# Substitutions in a nanobody designed against CheD

The starting design was a 126-residue nanobody (VHH) modelled against the probable chemoreceptor glutamine deamidase CheD, with its CDR3 loop lying along a target strand. All structures and binding outcomes here were computed, not measured.

Target sequence: MDASSAGRIRVGVADMAVTADGRPIVTSGLGSCVAIAVHDGSGVAGLLHAMLPEAPPDVDQPPKYVDSGVDALLSELRSLGADPDGYTAKVAGGASMLDLGNGSPVGDKNVAAAKSVLSEVGMTVAAAETGGEAGRSVTLDSRTGALTIKRVDSEETTI

Starting design: EVQLLESGGGLVQAGDSLRLSCAASGRTSSINSMGWFRQAPGKEREFVAAIGWGTGSTYYADSVKGRFTISRDNAKNTVYLQMNSLKPEDTAIYYCAAAEAILLGSNDAAESFDYWGQGTQVTVSS

In silico complex, binder last:
Amino acid sequence: MDASSAGRIRVGVADMAVTADGRPIVTSGLGSCVAIAVHDGSGVAGLLHAMLPEAPPDVDQPPKYVDSGVDALLSELRSLGADPDGYTAKVAGGASMLDLGNGSPVGDKNVAAAKSVLSEVGMTVAAAETGGEAGRSVTLDSRTGALTIKRVDSEETTI
Amino acid sequence: EVQLLESGGGLVQAGDSLRLSCAASGRTSSINSMGWFRQAPGKEREFVAAIGWGTGSTYYADSVKGRFTISRDNAKNTVYLQMNSLKPEDTAIYYCAAAEAILLGSNDAAESFDYWGQGTQVTVSS
Repeated sequence: MDASSAGRIRVGVADMAVTADGRPIVTSGLGSCVAIAVHDGSGVAGLLHAMLPEAPPDVDQPPKYVDSGVDALLSELRSLGADPDGYTAKVAGGASMLDLGNGSPVGDKNVAAAKSVLSEVGMTVAAAETGGEAGRSVTLDSRTGALTIKRVDSEETTI
Repeated sequence: EVQLLESGGGLVQAGDSLRLSCAASGRTSSINSMGWFRQAPGKEREFVAAIGWGTGSTYYADSVKGRFTISRDNAKNTVYLQMNSLKPEDTAIYYCAAAEAILLGSNDAAESFDYWGQGTQVTVSS
């Protein structure tokens, strides 16, 4: 089933969305940021666009950080009736930004944090397209869990 | 279909308070987020506050933090925006919005909200 632009749920930087209504969830601007997608196998799905690996102690914007963002994502999936026994996680993003100068690999830290945080809650990353130097946008098919990734330097990949 | 009806707008003086209400009707069981946006003359519509149906998390634009409080009455399918310490810069049409997705984040895009009210005018005189 094709989704129209009017039927998409858009997630901005440092944001997330969770749905059970079958609409795709999209995000763009994944340079060093990571997108973390979770689907429960029964049509409940969520997408997180996190910027930084670790939240400060008194976080007021949980989706900005990988650790607090994953916690919020899983909590909201449960609030919509998601089945945690069916969870599948996928990760995209985490590119290295060439114009930063000092070689601070925030993208690598975000990917490592995603893997670590998901492992702590009993999940493994089922598929990933991370690293490199290219920016990405992603579309999560909330019905199936398929994650379609468009890089600025190549054709689409679906994982 | 969901219909949203705002009320509570008006003309007030700087420093005053107002409480906006937004009542949802129709297929309200499909709503999982509600919030408020505002649009001043000649400006883009901007996010003000939102509340999710899941965990009840709230979030606010930086310009209103500490002054505005969003809340929900689940029994009445109604959200409120309590606006304290109003400033002339708060003058705008305030729109209630609702979404079928749970939306979290302080920069939620207006295009992710599925249903919109007609708006209620808030005017804060100096």

Residues are numbered sequentially along each chain, without an antibody scheme. Binder Ile102 and Leu104 formed backbone hydrogen bonds with target Val18 and Met16, and binder Thr55 in CDR2 met a target helix at Ser75 and Glu76. Salt bridges joined binder Lys65 and Asp114 to target Asp60 and Arg23, while binder Glu100 and Asp108 lay near target Asp21 and Asp15. Each mutant was made from, and compared with, the best design so far, called the working design.

## Asp108Pro

Asp108Pro raised predicted affinity greatly and was carried forward. The CDR3 aspartate had held a negative charge close to target Asp15. Proline only grazed that residue, and neighbouring binder Ala109 gained contact with target Arg10. Relief of charge repulsion may have contributed, as may the proline ring's restriction of the loop backbone.

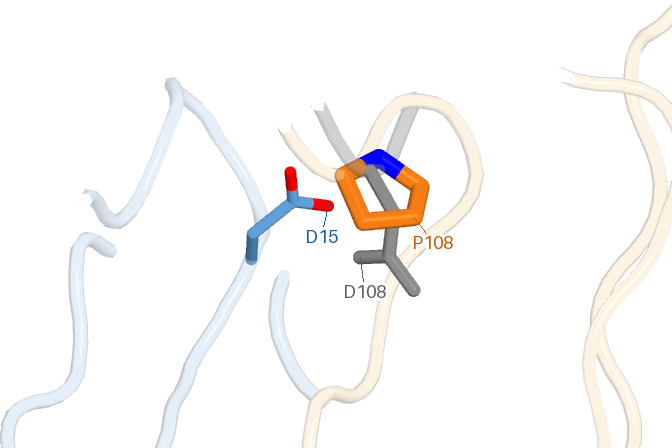
Asp108Pro beside target Asp15, with the old side chain in gray, the new one in orange and the target in blue. Each close-up shows one of several predicted models, with close polar atoms joined by dashes; the discussion ignores those that don't recur across predictions.

## Ser112Asn

Predicted binding was improved by Ser112Asn, which joined the working design. This CDR3 serine had rested against target Ile9 and hydrogen-bonded to the backbone of target Arg10. Asparagine kept both interactions and also packed against Arg10, although binder Ala109 lost its contact there. The longer amide probably covered more surface while still satisfying the target backbone.

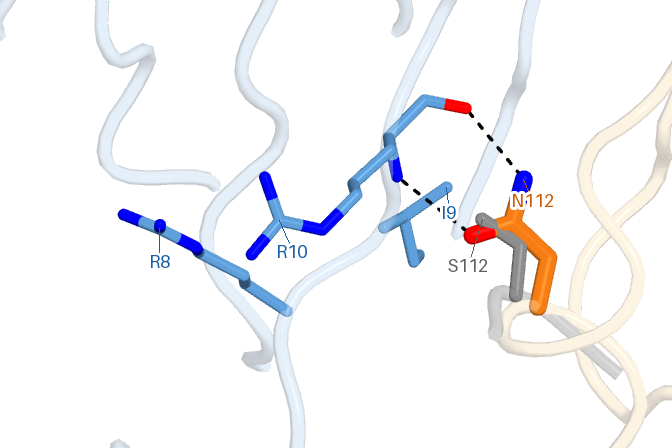
Ser112Asn with target Arg8, Ile9 and Arg10.

## Thr55Tyr/Asn107Thr

Thr55Tyr/Asn107Thr underperformed by a wide margin in silico and was set aside. In CDR2, tyrosine lay against target Ser75 and Ser79 but lacked the packing and hydrogen bonds that threonine had made with target Glu76. In CDR3, Thr107 hydrogen-bonded to target Asp15, which asparagine had scarcely reached. Losing the Glu76 interactions seemed the likelier cost, but neither substitution was tested alone.

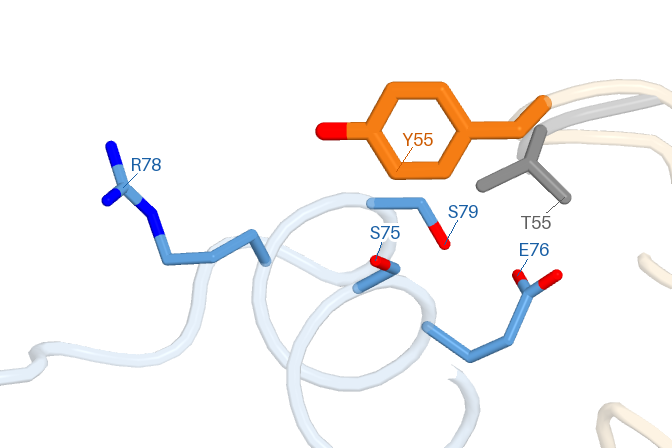
Thr55Tyr with target Ser75, Glu76, Arg78 and Ser79.

## Tyr59Asp/Leu104Gln

With Tyr59Asp/Leu104Gln, predicted affinity fell sharply, and the working design was retained. Binder Tyr59 had covered target Pro62 and Pro63, while binder Leu104 had sat against target Met16 and Glu76. The mutant could not be placed reliably, so its contacts were unknown. Both substitutions put strongly polar groups at largely nonpolar contacts, and either could have been responsible.

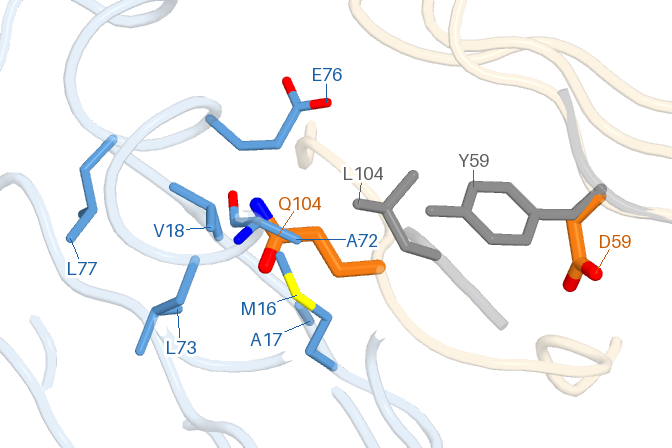
Tyr59Asp/Leu104Gln laid onto the earlier design's pose, with target residues including Met16, Ala72 and Glu76.

## Leu103Phe

Leu103Phe greatly reduced predicted binding and was not kept. The CDR3 leucine had lightly touched target Ile9, Met16 and Ala17. Phenylalanine instead met the target's own Asp108 and Val111, outside the original site, and binder Thr55, Ala101 and Glu111 lost interactions. This suggested that the ring fitted poorly in the original arrangement and displaced the binder.

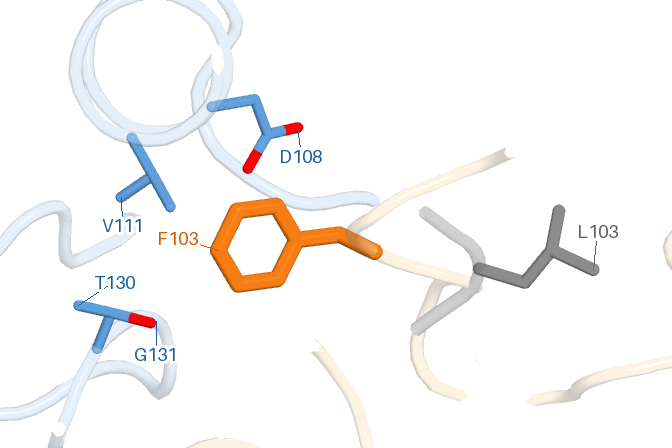
Leu103Phe with target Asp108, Val111, Thr130 and Gly131, the old binder laid onto the new pose.

## Leu103Ile

Leu103Ile left predicted binding essentially unchanged, so leucine stayed. Isoleucine made the same marginal contact with target Ile9, Met16 and Ala17, and binder Glu111 lost its packing against target Arg10 at no evident cost. An aliphatic side chain of equal size appeared acceptable despite its different branching.

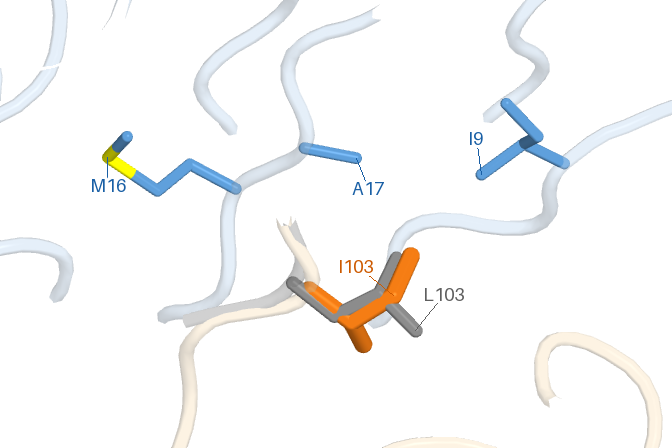
Leu103Ile with target Ile9, Met16 and Ala17.

## Ala101Asp/Leu103Ile

Predicted affinity fell steeply for Ala101Asp/Leu103Ile, which was discarded. Binder Ala101 had packed against target Ile9, which binder Leu103 also brushed, but the mutant had no dependable placement. Because Leu103Ile alone had been neutral, Ala101Asp was the probable cause. It would have brought a carboxylate to a hydrophobic contact, next to binder Glu100 and not far from acidic target Asp21.

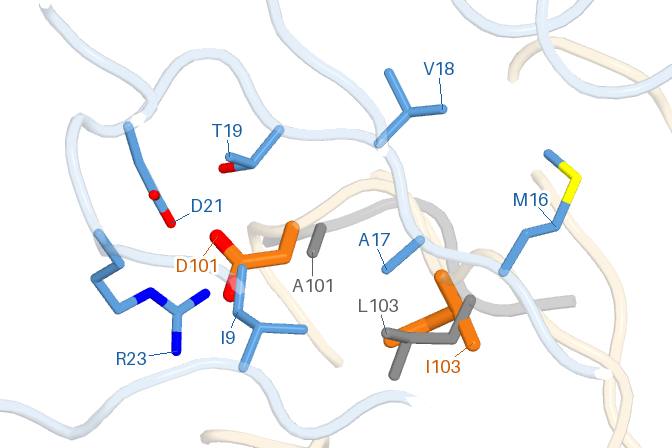
Ala101Asp/Leu103Ile laid onto the earlier design's pose, with target residues including Ile9, Thr19 and Asp21.

## Asn32Lys/Gly54Ile

Asn32Lys/Gly54Ile outperformed the working design in silico and replaced it. Lys32 in CDR1 settled against target Leu80, and Ile54 in CDR2 against target Ser79, where the smaller residues had made only glancing contact. Elsewhere, binder Tyr60 and Ser106 gained hydrogen bonds to target Gln61 and Val13, and binder Ile102 gained packing with target Val18. Binder Thr55 lost some of its helix contacts, and binder Ala101 traded target Ile9 for Thr19. Longer side chains plausibly filled gaps beside the helix, although their separate shares were unresolved.

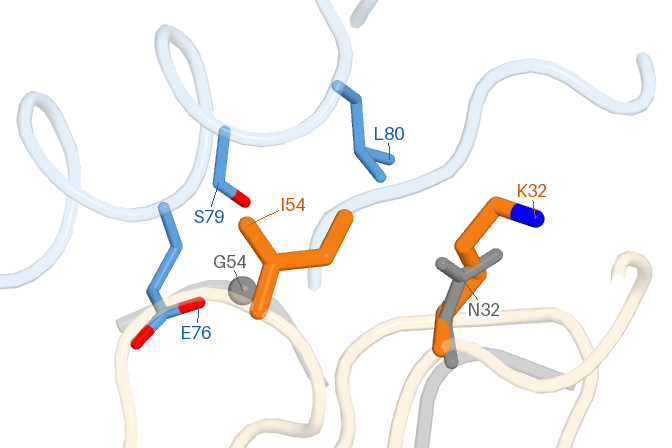
Asn32Lys/Gly54Ile with target Glu76, Ser79 and Leu80.

## Ser57Arg/Gly105Tyr

Ser57Arg/Gly105Tyr strongly reduced predicted binding and was dropped. Both original residues had made little contact. Binder Arg57 now formed a salt bridge with target Glu76, and binder Tyr105 lay against target Pro62 and Pro63. However, binder Thr55 lost its hold on Glu76, and binder Tyr59 lost Pro62. Each new side chain seemed to compete for a target residue already in use, though the cost could not be assigned to either.

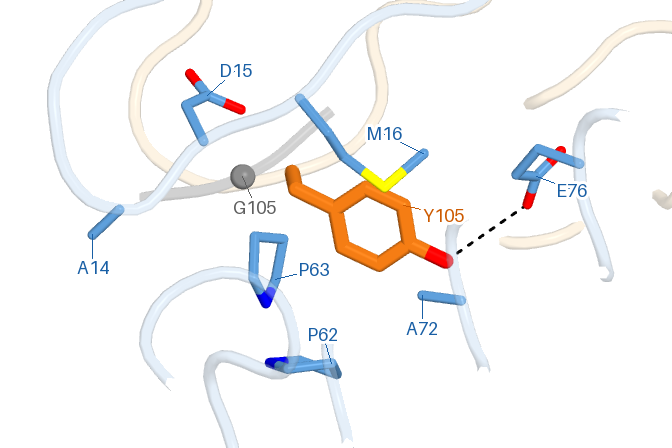
Gly105Tyr with target residues including Asp15, Pro62 and Pro63.

## Leu104Tyr

Predicted affinity fell with Leu104Tyr, and leucine was retained. Tyrosine preserved the backbone hydrogen bond and packing with target Met16 but exchanged target Glu76 for Pro62, Pro63 and Ala72. Binder Tyr59 lost both prolines, and binder Tyr60 its bond to target Gln61, while binder Ala101 and Ser106 gained contacts. The larger ring apparently intruded on the surface that Tyr59 had occupied.

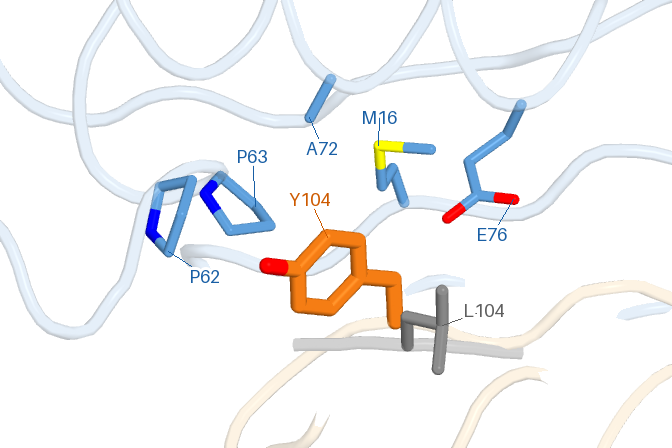
Leu104Tyr with target Met16, Pro62, Pro63, Ala72 and Glu76.

## Asn112Glu

The Asn112Glu mutant underperformed severely in silico and was not adopted. Asparagine had fitted against target Ile9 and Arg10 and bonded to the Arg10 backbone, whereas glutamate yielded no trustworthy model of the complex. A nearby arginine was thus not enough to favor an acid. Unlike serine and asparagine, a charged glutamate side chain cannot donate a hydrogen bond, which may have mattered along with its length.

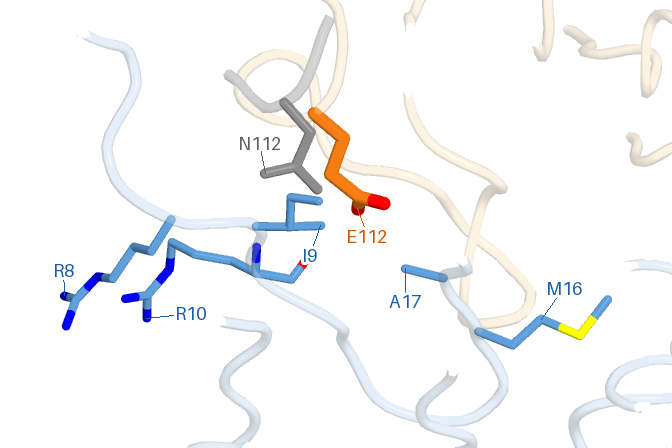
Asn112Glu laid onto the earlier design's pose, with target residues including Arg8, Ile9 and Arg10.

## Pro108Ser

Pro108Ser caused a large fall in predicted affinity, so proline remained. Both residues only skimmed target Asp15, and direct contact did not explain the difference. Binder Tyr59, Tyr60 and Ser106 lost interactions with target Pro63, Gln61 and Val13, respectively, although binder Ala101 regained target Ile9. Since serine is also uncharged, proline probably did more than remove the original repulsion, perhaps by holding CDR3 in a suitable shape.

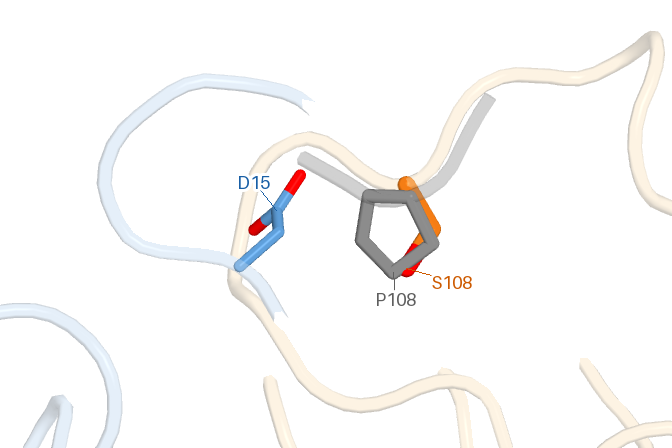
Pro108Ser beside target Asp15.

## Lys32Trp/Ala101Trp

Predicted binding was much reduced by Lys32Trp/Ala101Trp, and neither substitution was kept. Binder Lys32 had contacted target Leu80, and binder Ala101 target Thr19, but the mutant's position on the target was uncertain. A bulky indole could have crowded either site, and this pair alone could not distinguish them.

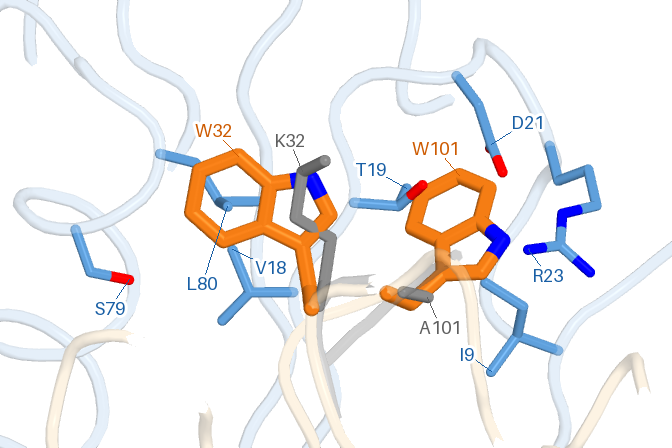
Lys32Trp/Ala101Trp laid onto the earlier design's pose, with target residues including Thr19 and Leu80.

## Leu103Val

With Leu103Val, predicted binding was about unchanged, and the working design stood. Valine, like leucine, lay just within reach of target Ile9, Met16 and Ala17. Taken with the isoleucine and phenylalanine mutants, this suggested a position that tolerated branched aliphatic residues but had little room for an aromatic ring.

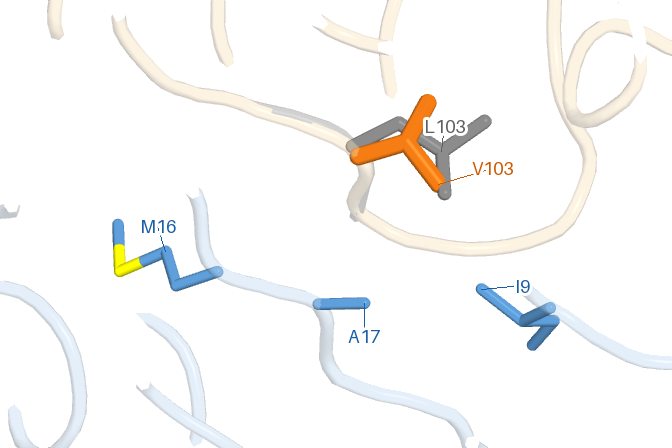
Leu103Val with target Ile9, Met16 and Ala17.

## Ile54Asn

Ile54Asn underperformed in silico, leaving isoleucine in place. Asparagine still touched target Ser79 and added a hydrogen bond to its backbone. Binder Ala101 and Ser106 gained contacts with target Ile9 and Gln61, but Ser106 lost its bonds to target Val13 and Ala14, and binder Tyr60 its bond to Gln61. Nonpolar packing appeared preferable here, possibly because the added bond did not repay the removal of water from the amide.

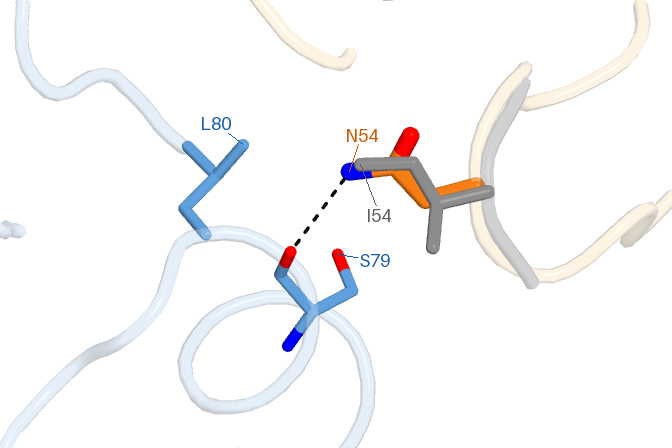
Ile54Asn with target Ser79 and Leu80.

## Ala101Trp

Ala101Trp alone lowered predicted affinity sharply and was rejected. The alanine methyl group had rested against target Thr19, and no reliable binding arrangement emerged with tryptophan. This substitution was sufficient to account for the Lys32Trp/Ala101Trp result, leaving the effect of Lys32Trp unknown. Limited space beside the target strand would explain why both aspartate and tryptophan were disfavored.

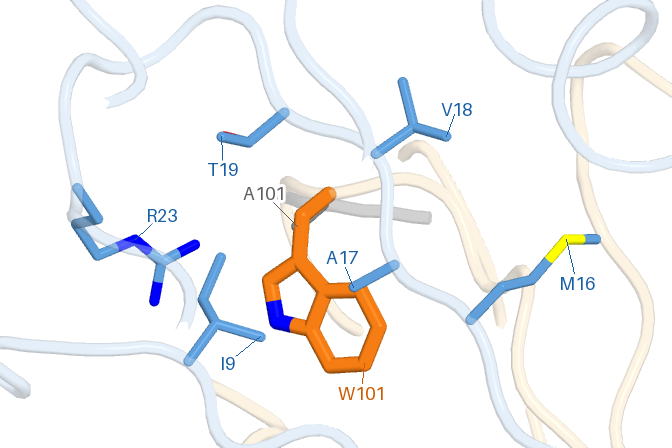
Ala101Trp laid onto the earlier design's pose, with target residues including Ile9, Val18 and Thr19.

## Asn112Tyr/Asp114Trp

Asn112Tyr/Asp114Trp reduced predicted binding greatly and was not carried forward. Binder Asn112 had engaged target Ile9 and Arg10, and binder Asp114 had paired with target Arg23. The mutant complex was too uncertain for contacts to be assigned. Added bulk, loss of the amide or removal of the salt-bridging charge could each have contributed.

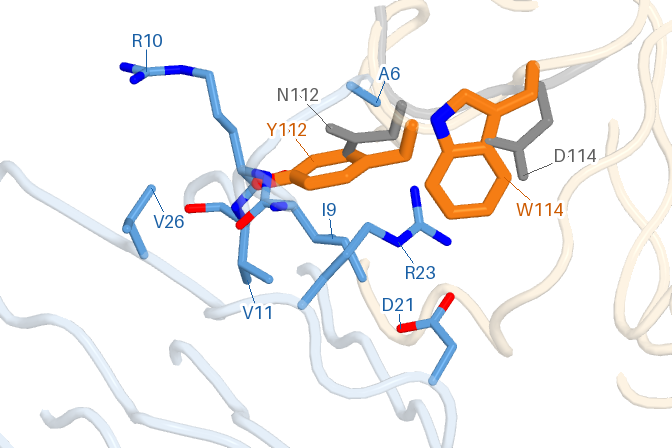
Asn112Tyr/Asp114Trp laid onto the earlier design's pose, with target residues including Ile9, Arg10 and Arg23.

## Asn32Lys/Gly54Ile/Asp108Pro/Ser112Asn

The best design overall combined Asn32Lys/Gly54Ile/Asp108Pro/Ser112Asn. It far outperformed the starting design in silico, and its interface was predicted with confidence.

Final design: EVQLLESGGGLVQAGDSLRLSCAASGRTSSIKSMGWFRQAPGKEREFVAAIGWITGSTYYADSVKGRFTISRDNAKNTVYLQMNSLKPEDTAIYYCAAAEAILLGSNPAAENFDYWGQGTQVTVSS

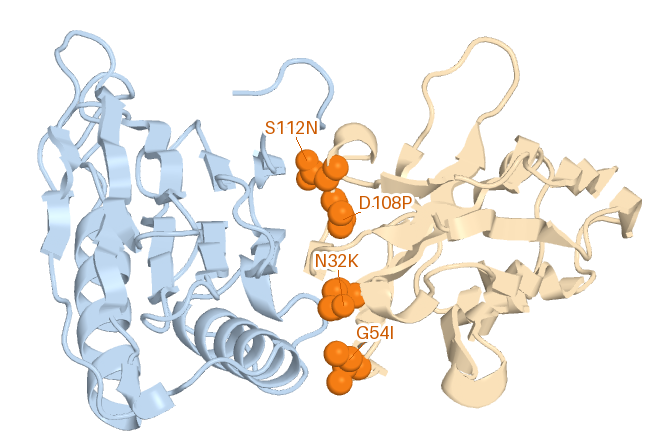
The whole final complex, with the target in pale blue, the binder in pale orange and the side chains that differ from the start as orange spheres.

The predictions favored a binder whose CDR3 paired with the target strand at Met16 and Val18, with aliphatic binder Ile102 and Leu104 reaching across to the helix around target Glu76. Within that loop they favored a small residue at 101, leucine, isoleucine or valine at 103, proline at 108, and asparagine at 112 to meet the target backbone. Along the helix, the preferred binder had nonpolar Ile54 against target Ser79, Thr55 bonded to target Glu76, and Lys32 against target Leu80, although the lysine's contribution was never isolated.

Binder Tyr59 covered target Pro62 and Pro63, and binder Tyr60, Ser106 and Asn107 supplied hydrogen bonds around target Val13 to Asp15 and Gln61. Binder Lys65, Glu111 and Asp114 complemented the charges of target Asp60, Arg10 and Arg23. None of these binder residues was varied alone, so their roles rested mainly on modelled contacts.

The predictions disfavored aromatic bulk at binder positions 101, 103 and 104, acidic residues at 108, 112 and probably 101, serine at 108, and asparagine at 54. They also weighed against mutants whose new side chains took over target residues that the binder already held, even when a salt bridge was gained.